# Reshaping a Minibinder Against a Nostocales DUF192 Protein

The target is a DUF192 domain-containing protein from Nostocales.

Target sequence: MFCLSFKINPYVIALKTTQVIGPVLGLSLIFGVVGNWYLQNSPQQLPLKYQLTRAKQTIYLELAEKPEELYKGLKFRSDLAKNKGMLFNLGRQYKNVGFWMYQVKIPLDIIYLNDGVVTKVVNNAIPCSKQPCSIYYATSATHVLELRAGQANQLHIQSGVKLKLSKHNSGVRSQGSGAMP

Starting binder sequence: MEKAFARFAVALKRGDEEAVKKVIAEVKDESDVTEEDEEIILEAVAKVREDADYELSDEEVEAMLRLFPDYAHAFQKDENGKYRVPPYGAAF

Everything below is computed, not measured: a structure prediction model supplies the poses, and its view of the interface, rather than any assay, decides how each change is judged.

## Round 1: E2K and F5Y

When introduced into this binder, E2K and F5Y together are predicted to have essentially no effect on binding to the target. Both positions lie near the start of the binder's first helix. E2 rests against the target's Q40 and Y71; K2 keeps Q40 but loses Y71. At the next site the reverse happens: F5 only grazes the target's Y71, while Y5 sits firmly against it. Farther away, the binder's Y88 loses its contact with the target's V97. The gain at one position may simply offset the loss at the other, though the pair can't be separated here. The starting design remains the incumbent.

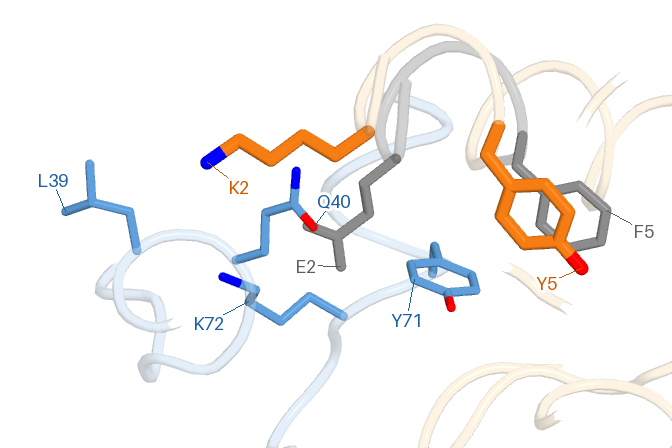
Close-up of E2K and F5Y, with the old side chains in gray, the new ones in orange and the target's L39, Q40, Y71 and K72 in blue. Dashes in these pictures mark polar contacts in a single prediction; the description keeps to bonds found in a majority of the models.

## Round 2: A72P and F92S

A72P combined with F92S is predicted to make binding stronger. Position 72 is in a loop and has no lasting contact with the target, before or after. F92, the binder's last residue, lies against the target's Q40; S92 gives that up and only brushes the target's Y71, K75 and W100. The contacts therefore don't explain the gain. One possibility is that proline, a rigid residue, steadies its loop, but nothing here tests that or divides the credit. Both replacements are carried forward in the new incumbent.

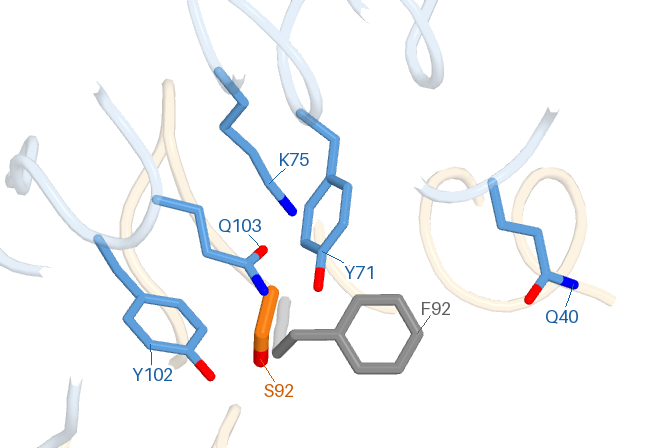
Close-up of F92S, with the target's Q40, Y71, K75, Y102 and Q103 drawn.

## Round 3: E2Y

Given E2Y, the variant is expected to equal the incumbent in binding the target. In this background E2, on the first helix, touches the target's Q40. Y2 leaves Q40 and lies against the target's Y71 and K72 instead. An aromatic ring is a reasonable partner for another tyrosine, and it removes the acid's negative charge, but the prediction registers no net benefit from trading one set of neighbors for the other. The incumbent stays as it is, with E2.

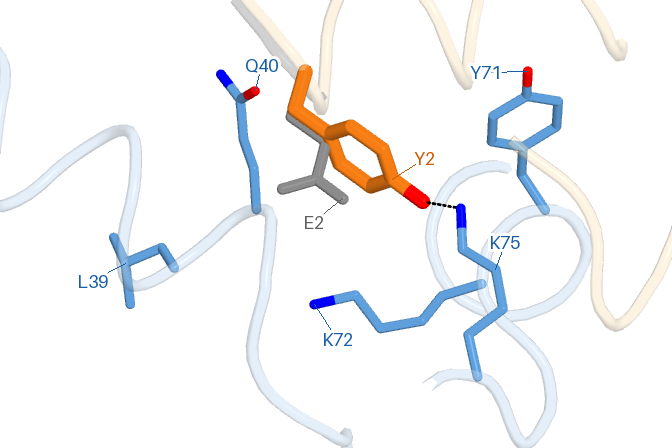
Close-up of E2Y, with the target's L39, Q40, Y71, K72 and K75 drawn.

## Round 4: A91I

When introduced into this binder, A91I is predicted to impair binding to the target severely. A91 is in the binder's C-terminal loop, where its small side chain sits against the target's W100. I91 is larger, yet it merely skims W100 and Y102. The disturbance reaches further: the backbone hydrogen bonds from A52 to the target's N96 and from H73 to its Q131 both disappear, and Q76 swaps the target's P132 for I135. The likely reason is size, with isoleucine too bulky for a place that suits alanine. The incumbent is unchanged.

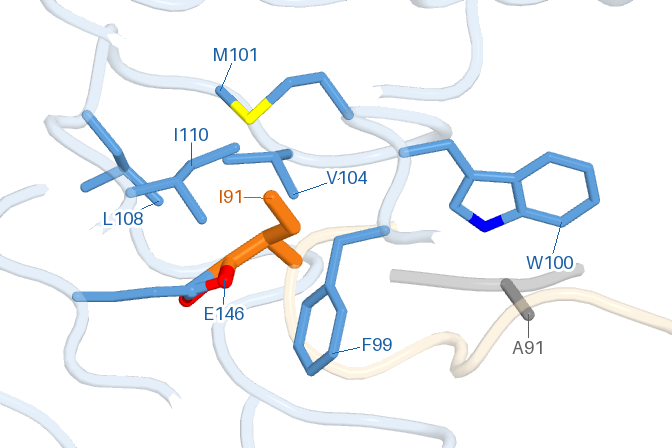
Close-up of A91I, with the old binder laid onto the new pose and the target's F99, W100, M101, V104, L108, I110 and E146 drawn.

## Round 5: R84M

R84M is predicted to make binding weaker. R84, a loop residue, lies along the target's I135 and Y137. M84 keeps Y137 but loses I135. On the first helix there are apparent gains, as K3 and R7 both settle against the target's E68 and R7 forms a salt bridge with it. In the other direction, A52 loses its backbone hydrogen bond to the target's N96. The lost contact with I135 may matter more than the new charged pairing, though that is only an inference. The incumbent keeps R84.

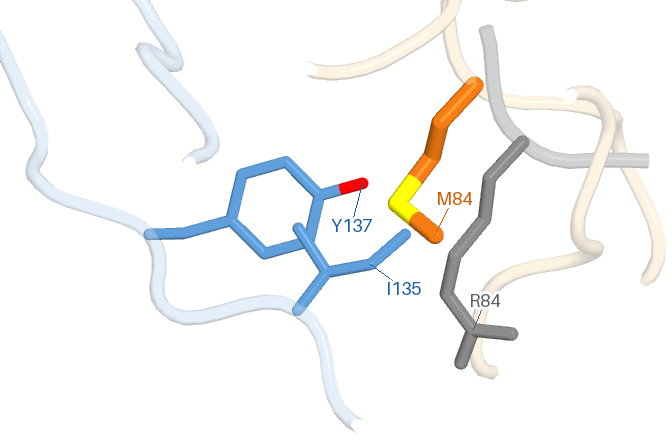
Close-up of R84M, with the target's I135 and Y137 drawn.

## Round 6: S92F

Given S92F, the variant is expected to fall far short of the incumbent in binding the target. This restores the original residue at the end of the chain while P72 stays in place. S92 only grazes the target's Y71, K75 and W100, whereas F92 presses against its L70. K3 also gains contact with the target's E68, and R7 gains a salt bridge to it, but H73 loses its backbone hydrogen bond to Q131. The comparison isolates position 92: with P72 present, serine is strongly favored. A large greasy side chain may pull the tail out of place. The incumbent keeps S92.

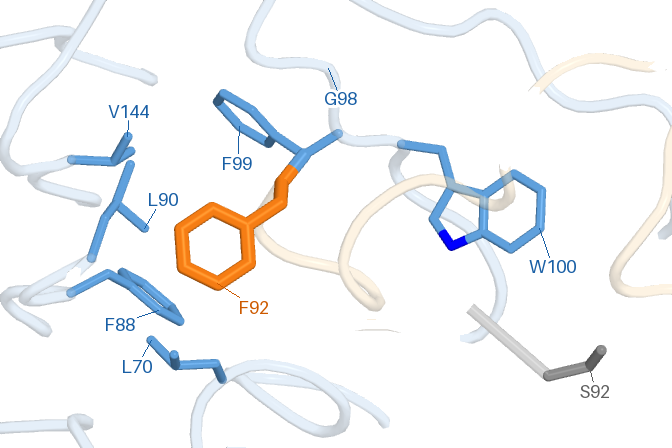
Close-up of S92F, with the old binder laid onto the new pose and the target's L70, F88, L90, G98, F99, W100 and V144 drawn.

## Round 7: F5L

When introduced into this binder, F5L is predicted to impair binding to the target severely. F5 now sits squarely against the target's Y71 from the first helix. With L5, the model no longer settles on a reliable placement, so there are no new contacts worth interpreting. Leucine is still greasy but has no aromatic ring, and a ring may be what suits the neighboring tyrosine. The incumbent keeps F5.

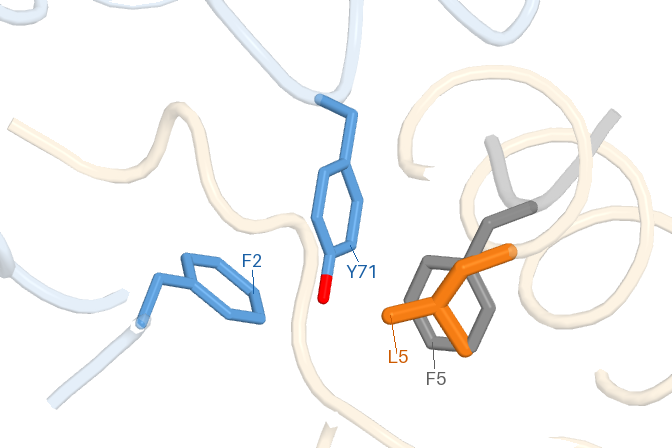
Close-up of F5L, with the target's F2 and Y71 drawn.

## Round 8: A90G

A90G is predicted to make binding stronger. A90, in the C-terminal loop, touches the target's K75 with its small side chain. G90 gives up that contact, and its backbone instead hydrogen-bonds with the backbone of the target's Y71. On the first helix, K3 also gains contact with the target's E68. Glycine has no side chain to get in the way, which may let the two backbones approach each other. A90G is carried forward, joining A72P and F92S in the new incumbent.

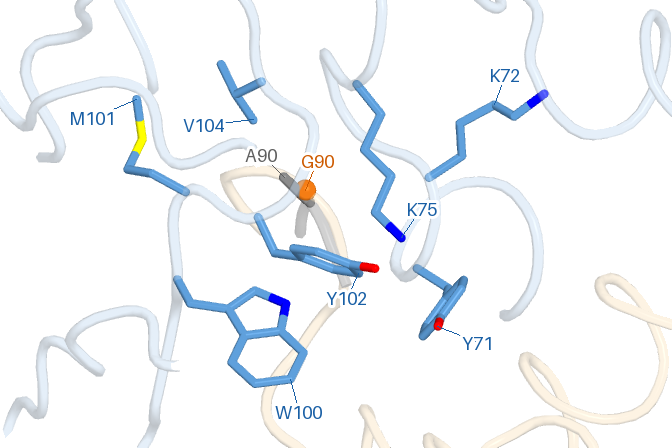
Close-up of A90G, with the target's Y71, K72, K75, W100, M101, Y102 and V104 drawn.

## Round 9: H73G

Given H73G, the variant is expected to fall short of the incumbent in binding the target. H73 is a loop residue with two roles: its side chain lies against the target's Y102, and its backbone hydrogen-bonds to the target's Q131. G73 keeps the backbone bond, as it needs no side chain, but loses Y102. Elsewhere, P87 loses the target's G98. The missing imidazole ring, an aromatic partner for tyrosine, is a plausible reason for the decline. The incumbent keeps H73.

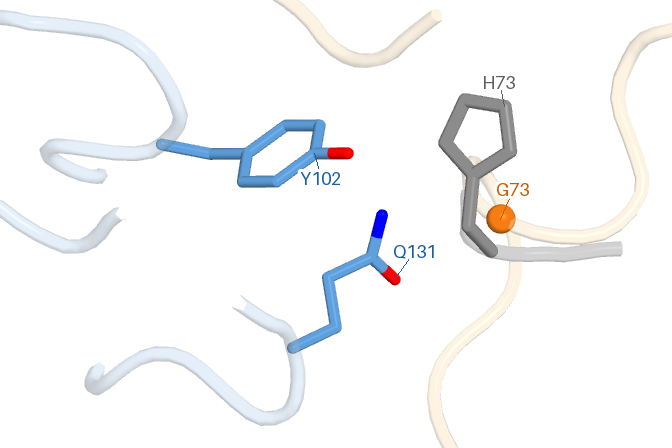
Close-up of H73G, with the target's Y102 and Q131 drawn.

## Round 10: D53G

When introduced into this binder, D53G is predicted to improve binding to the target. D53, in a loop, hydrogen-bonds to the target's N96; G53 only grazes that residue. H73 also loses its contact with the target's Y102, and P87 loses G98. By contacts alone this looks like a poorer interface, so they don't account for the result. Glycine's flexibility might ease the loop, but that is a guess. D53G is carried forward, and the new incumbent now has A72P, F92S, A90G and D53G.

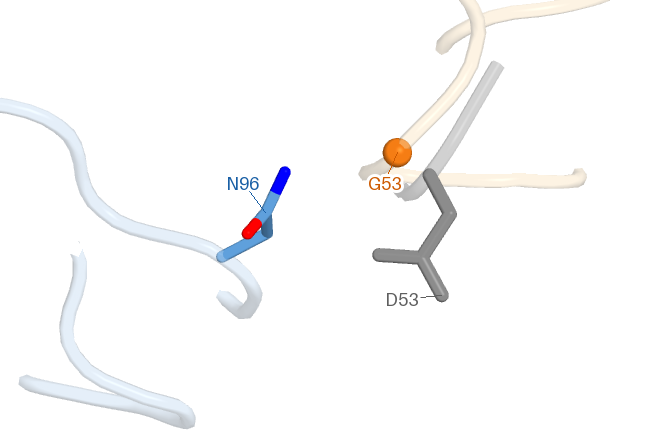
Close-up of D53G, with the target's N96 drawn.

## Round 11: G89N

G89N is predicted to make binding much weaker. G89 lies in the C-terminal loop, where its backbone hydrogen-bonds with the backbones of the target's L70 and Y71. N89 holds on to Y71 but loses L70, while its new side chain lies against the target's W100. That appears to come at a neighbor's expense, since Q76 no longer touches W100, although P87 regains G98. A side chain probably crowds a spot where glycine has none. The incumbent keeps G89.

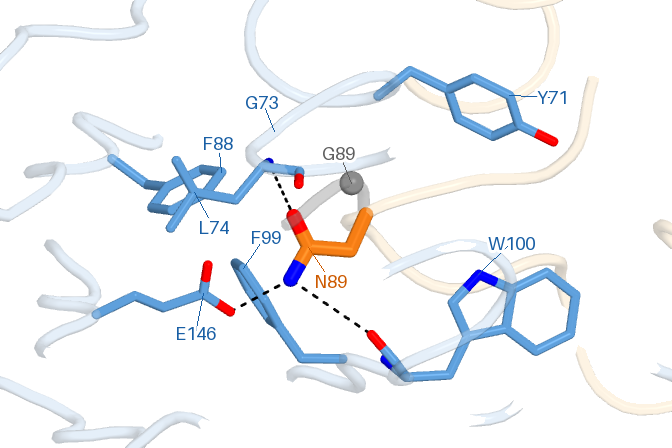
Close-up of G89N, with the target's Y71, G73, L74, F88, F99, W100 and E146 drawn.

## Round 12: R7A and A9I

Given R7A and A9I, the variant is expected to fall short of the incumbent in binding the target. Both sites are on the first helix. R7 rests against the target's P67, and so does the much shorter A7. A9 touches the target's Y71, but I9 has no lasting contact at all. A6 gains P67 and P87 gains G98, without rescuing the prediction. The lost contact at position 9 may contribute, but the two replacements arrive together and neither can be blamed alone. The incumbent keeps R7 and A9.

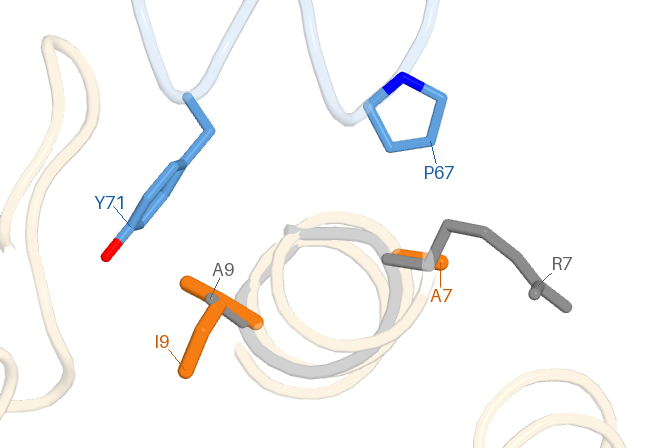
Close-up of R7A and A9I, with the target's P67 and Y71 drawn.

## Round 13: Y71F and A91L

When introduced into this binder, Y71F and A91L together are predicted to impair binding to the target. The binder's own Y71, a loop residue, has no lasting contact here, and F71 only skims the target's Y71. A91 sits against the target's W100. L91 keeps W100, adds the target's Y71, and gains backbone hydrogen bonds to Y71 and K75. These richer contacts don't explain a weaker prediction; leucine's bulk in a tight loop is one possible cost. The incumbent keeps both original residues.

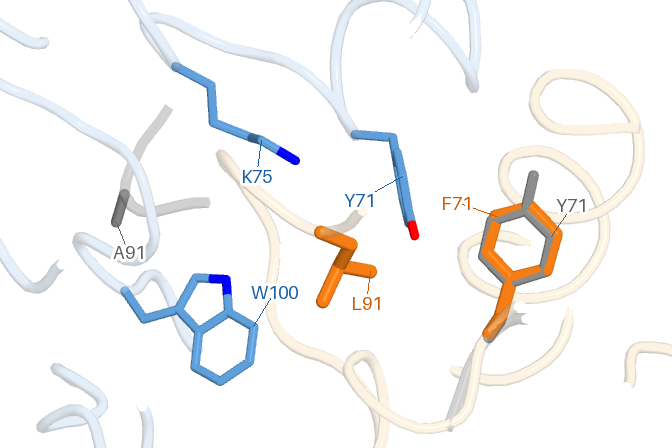
Close-up of A91L and Y71F, with the old binder laid onto the new pose and the target's Y71, K75 and W100 drawn.

## Round 14: A52F

A52F is predicted to make binding much weaker. A52 is a loop residue that touches the target's K95 and makes a backbone hydrogen bond to its N96. With F52, the model finds no placement it trusts, so neither contact can be relied on. The simplest inference is size: a large aromatic ring replaces a methyl group where the loop runs close to the target. The incumbent keeps A52.

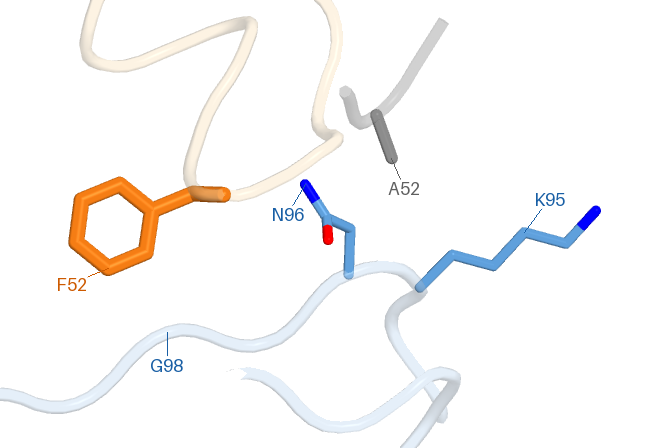
Close-up of A52F, with the variant laid onto the earlier design's pose and the target's K95, N96 and G98 drawn.

## Round 15: E2Y, R7A, A9I and R84F

Given E2Y, R7A, A9I and R84F, the variant is expected to surpass the incumbent in binding the target. The clearest change is at position 2, where E2 merely grazes the target's Q40 but Y2 lies against Q40, E68, Y71 and K72. The other three sites keep their partners: A7 stays on the target's P67, I9 on its Y71 and F84 on its I135. A6 also gains P67, and Q76 gains Q131. The tyrosine's broader contact may help, but the four arrive together, so none earns the credit. All four are carried forward in the new incumbent.

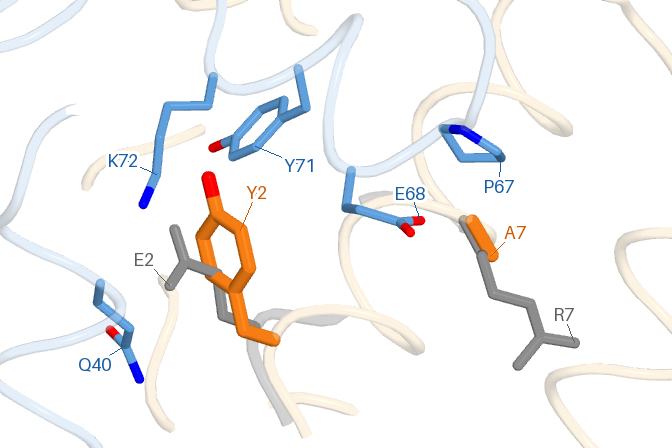
Close-up of E2Y and R7A, with the target's Q40, P67, E68, Y71 and K72 drawn.

## Round 16: A52G and H73K

When introduced into this binder, A52G and H73K together are predicted to impair binding to the target. G52 keeps the backbone hydrogen bond to the target's N96 but loses contact with K95. K73 keeps its backbone hydrogen bond to the target's Q131. Y2 gains the target's L39, and Y54 gains N96 and Y137, but A6 loses P67 and G90 loses its backbone pairing with the target's Y71. Losing alanine's small side chain beside K95 may play a part, though the pair can't be untangled. The incumbent keeps A52 and H73.

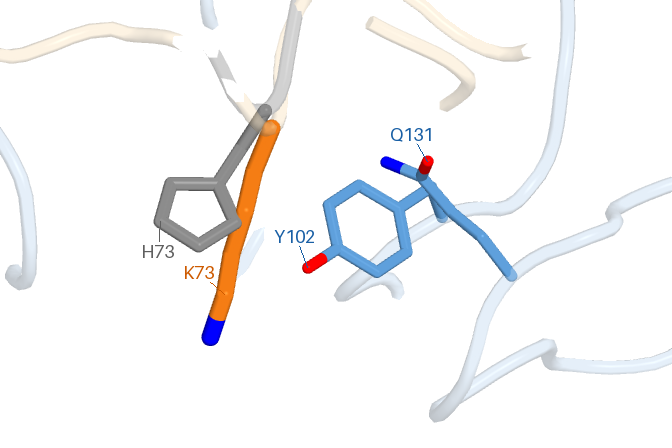
Close-up of H73K, with the target's Y102 and Q131 drawn.

## Round 17: F5I, A7W, G89V and S92I

F5I, A7W, G89V and S92I together are predicted to make binding much weaker. In the incumbent, F5 sits on the target's Y71, A7 on its P67, and G89 hydrogen-bonds through its backbone to Y71 and W100, while S92 just brushes K75. With all four replaced, the model gives no trustworthy placement for any of them. Three of the changes add bulk and the fourth removes an aromatic ring, which may be too much at once, but no single one can be singled out. The incumbent is unchanged.

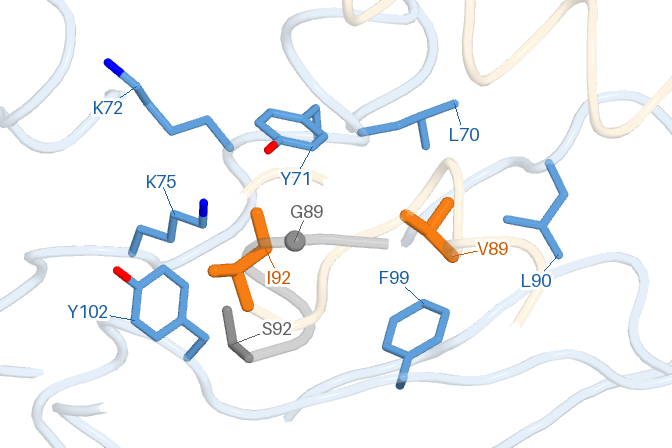
Close-up of S92I and G89V, with the target's L70, Y71, K72, K75, L90, F99 and Y102 drawn.

## Round 18: Y2K

Given Y2K, the variant is expected to fall far short of the incumbent in binding the target. Y2 lies against the target's Q40, E68, Y71 and K72. K2 keeps only Q40 from that set, and its side chain adds a hydrogen bond to the backbone of the target's L39. It also brings a positive charge close to the target's K72, and P87 gains G98. Losing the aromatic ring and placing like charges together is a reasonable explanation. The incumbent keeps Y2.

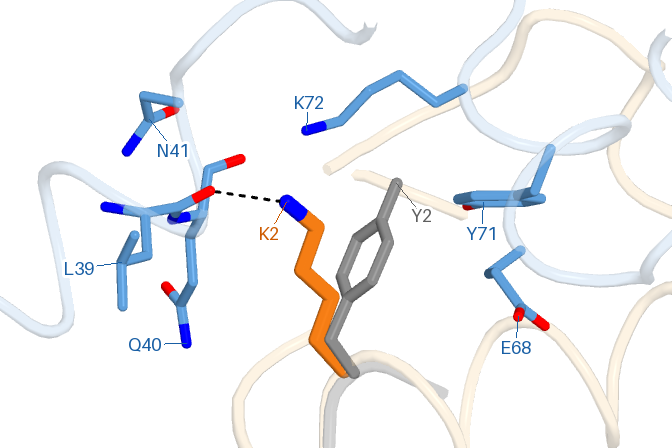
Close-up of Y2K, with the target's L39, Q40, N41, E68, Y71 and K72 drawn.

## The final design

The best design overall is the one from round 15, predicted to be far better than the start. It carries E2Y, R7A, A9I, D53G, A72P, R84F, A90G and F92S.

Final binder sequence: MYKAFAAFIVALKRGDEEAVKKVIAEVKDESDVTEEDEEIILEAVAKVREDAGYELSDEEVEAMLRLFPDYPHAFQKDENGKYFVPPYGGAS

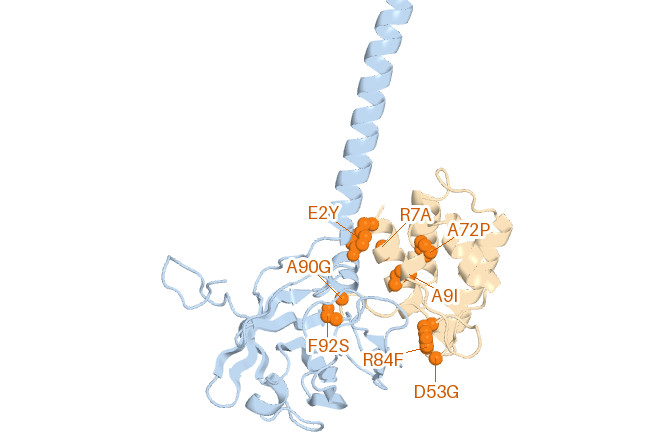
The whole final complex, with the target in pale blue, the binder in pale orange and the side chains that differ from the start as orange spheres.

## What this target wants from a binder

The predictions favor a first helix that offers aromatic rings to the target's Y71 and small residues to its P67. Position 5 wants phenylalanine: leucine is far worse alone, and isoleucine appears only in a failing group, while tyrosine is tolerated alongside E2K. Position 2 favors tyrosine over lysine in the final design, although tyrosine brought no gain in an earlier background. Alanine at 6 and 7 sits well on P67, but R7A never appears alone, so its value is open, as is that of A9I.

In the middle loops, position 52 favors alanine: phenylalanine is far worse, and glycine appears only in a weaker pair. Glycine is favored at 53, for reasons the contacts leave unclear. Histidine is the best choice seen at 73. At 84, contact with the target's I135 seems worth keeping; arginine and phenylalanine both make it, and methionine loses it.

The C-terminal loop works largely through its backbone, so it calls for little side-chain bulk: glycine at 89 and 90, alanine at 91 and serine at 92. Asparagine at 89, isoleucine at 91 and phenylalanine at 92 each cost a great deal in the predictions. P87 and Y88, which cover the target's F99 and neighboring residues, are never varied, nor are R14, whose side chain hydrogen-bonds to the target's Y94 and the backbone of L90, and Q76, whose side chain hydrogen-bonds to the backbone of C133. Keeping them is the cautious choice, not a tested one.

What to avoid, then, is bulk in the tight loops, loss of the ring at position 5, and a positive charge beside the target's K72. More contacts do not guarantee a better prediction, and whether any of these designs really binds remains unknown.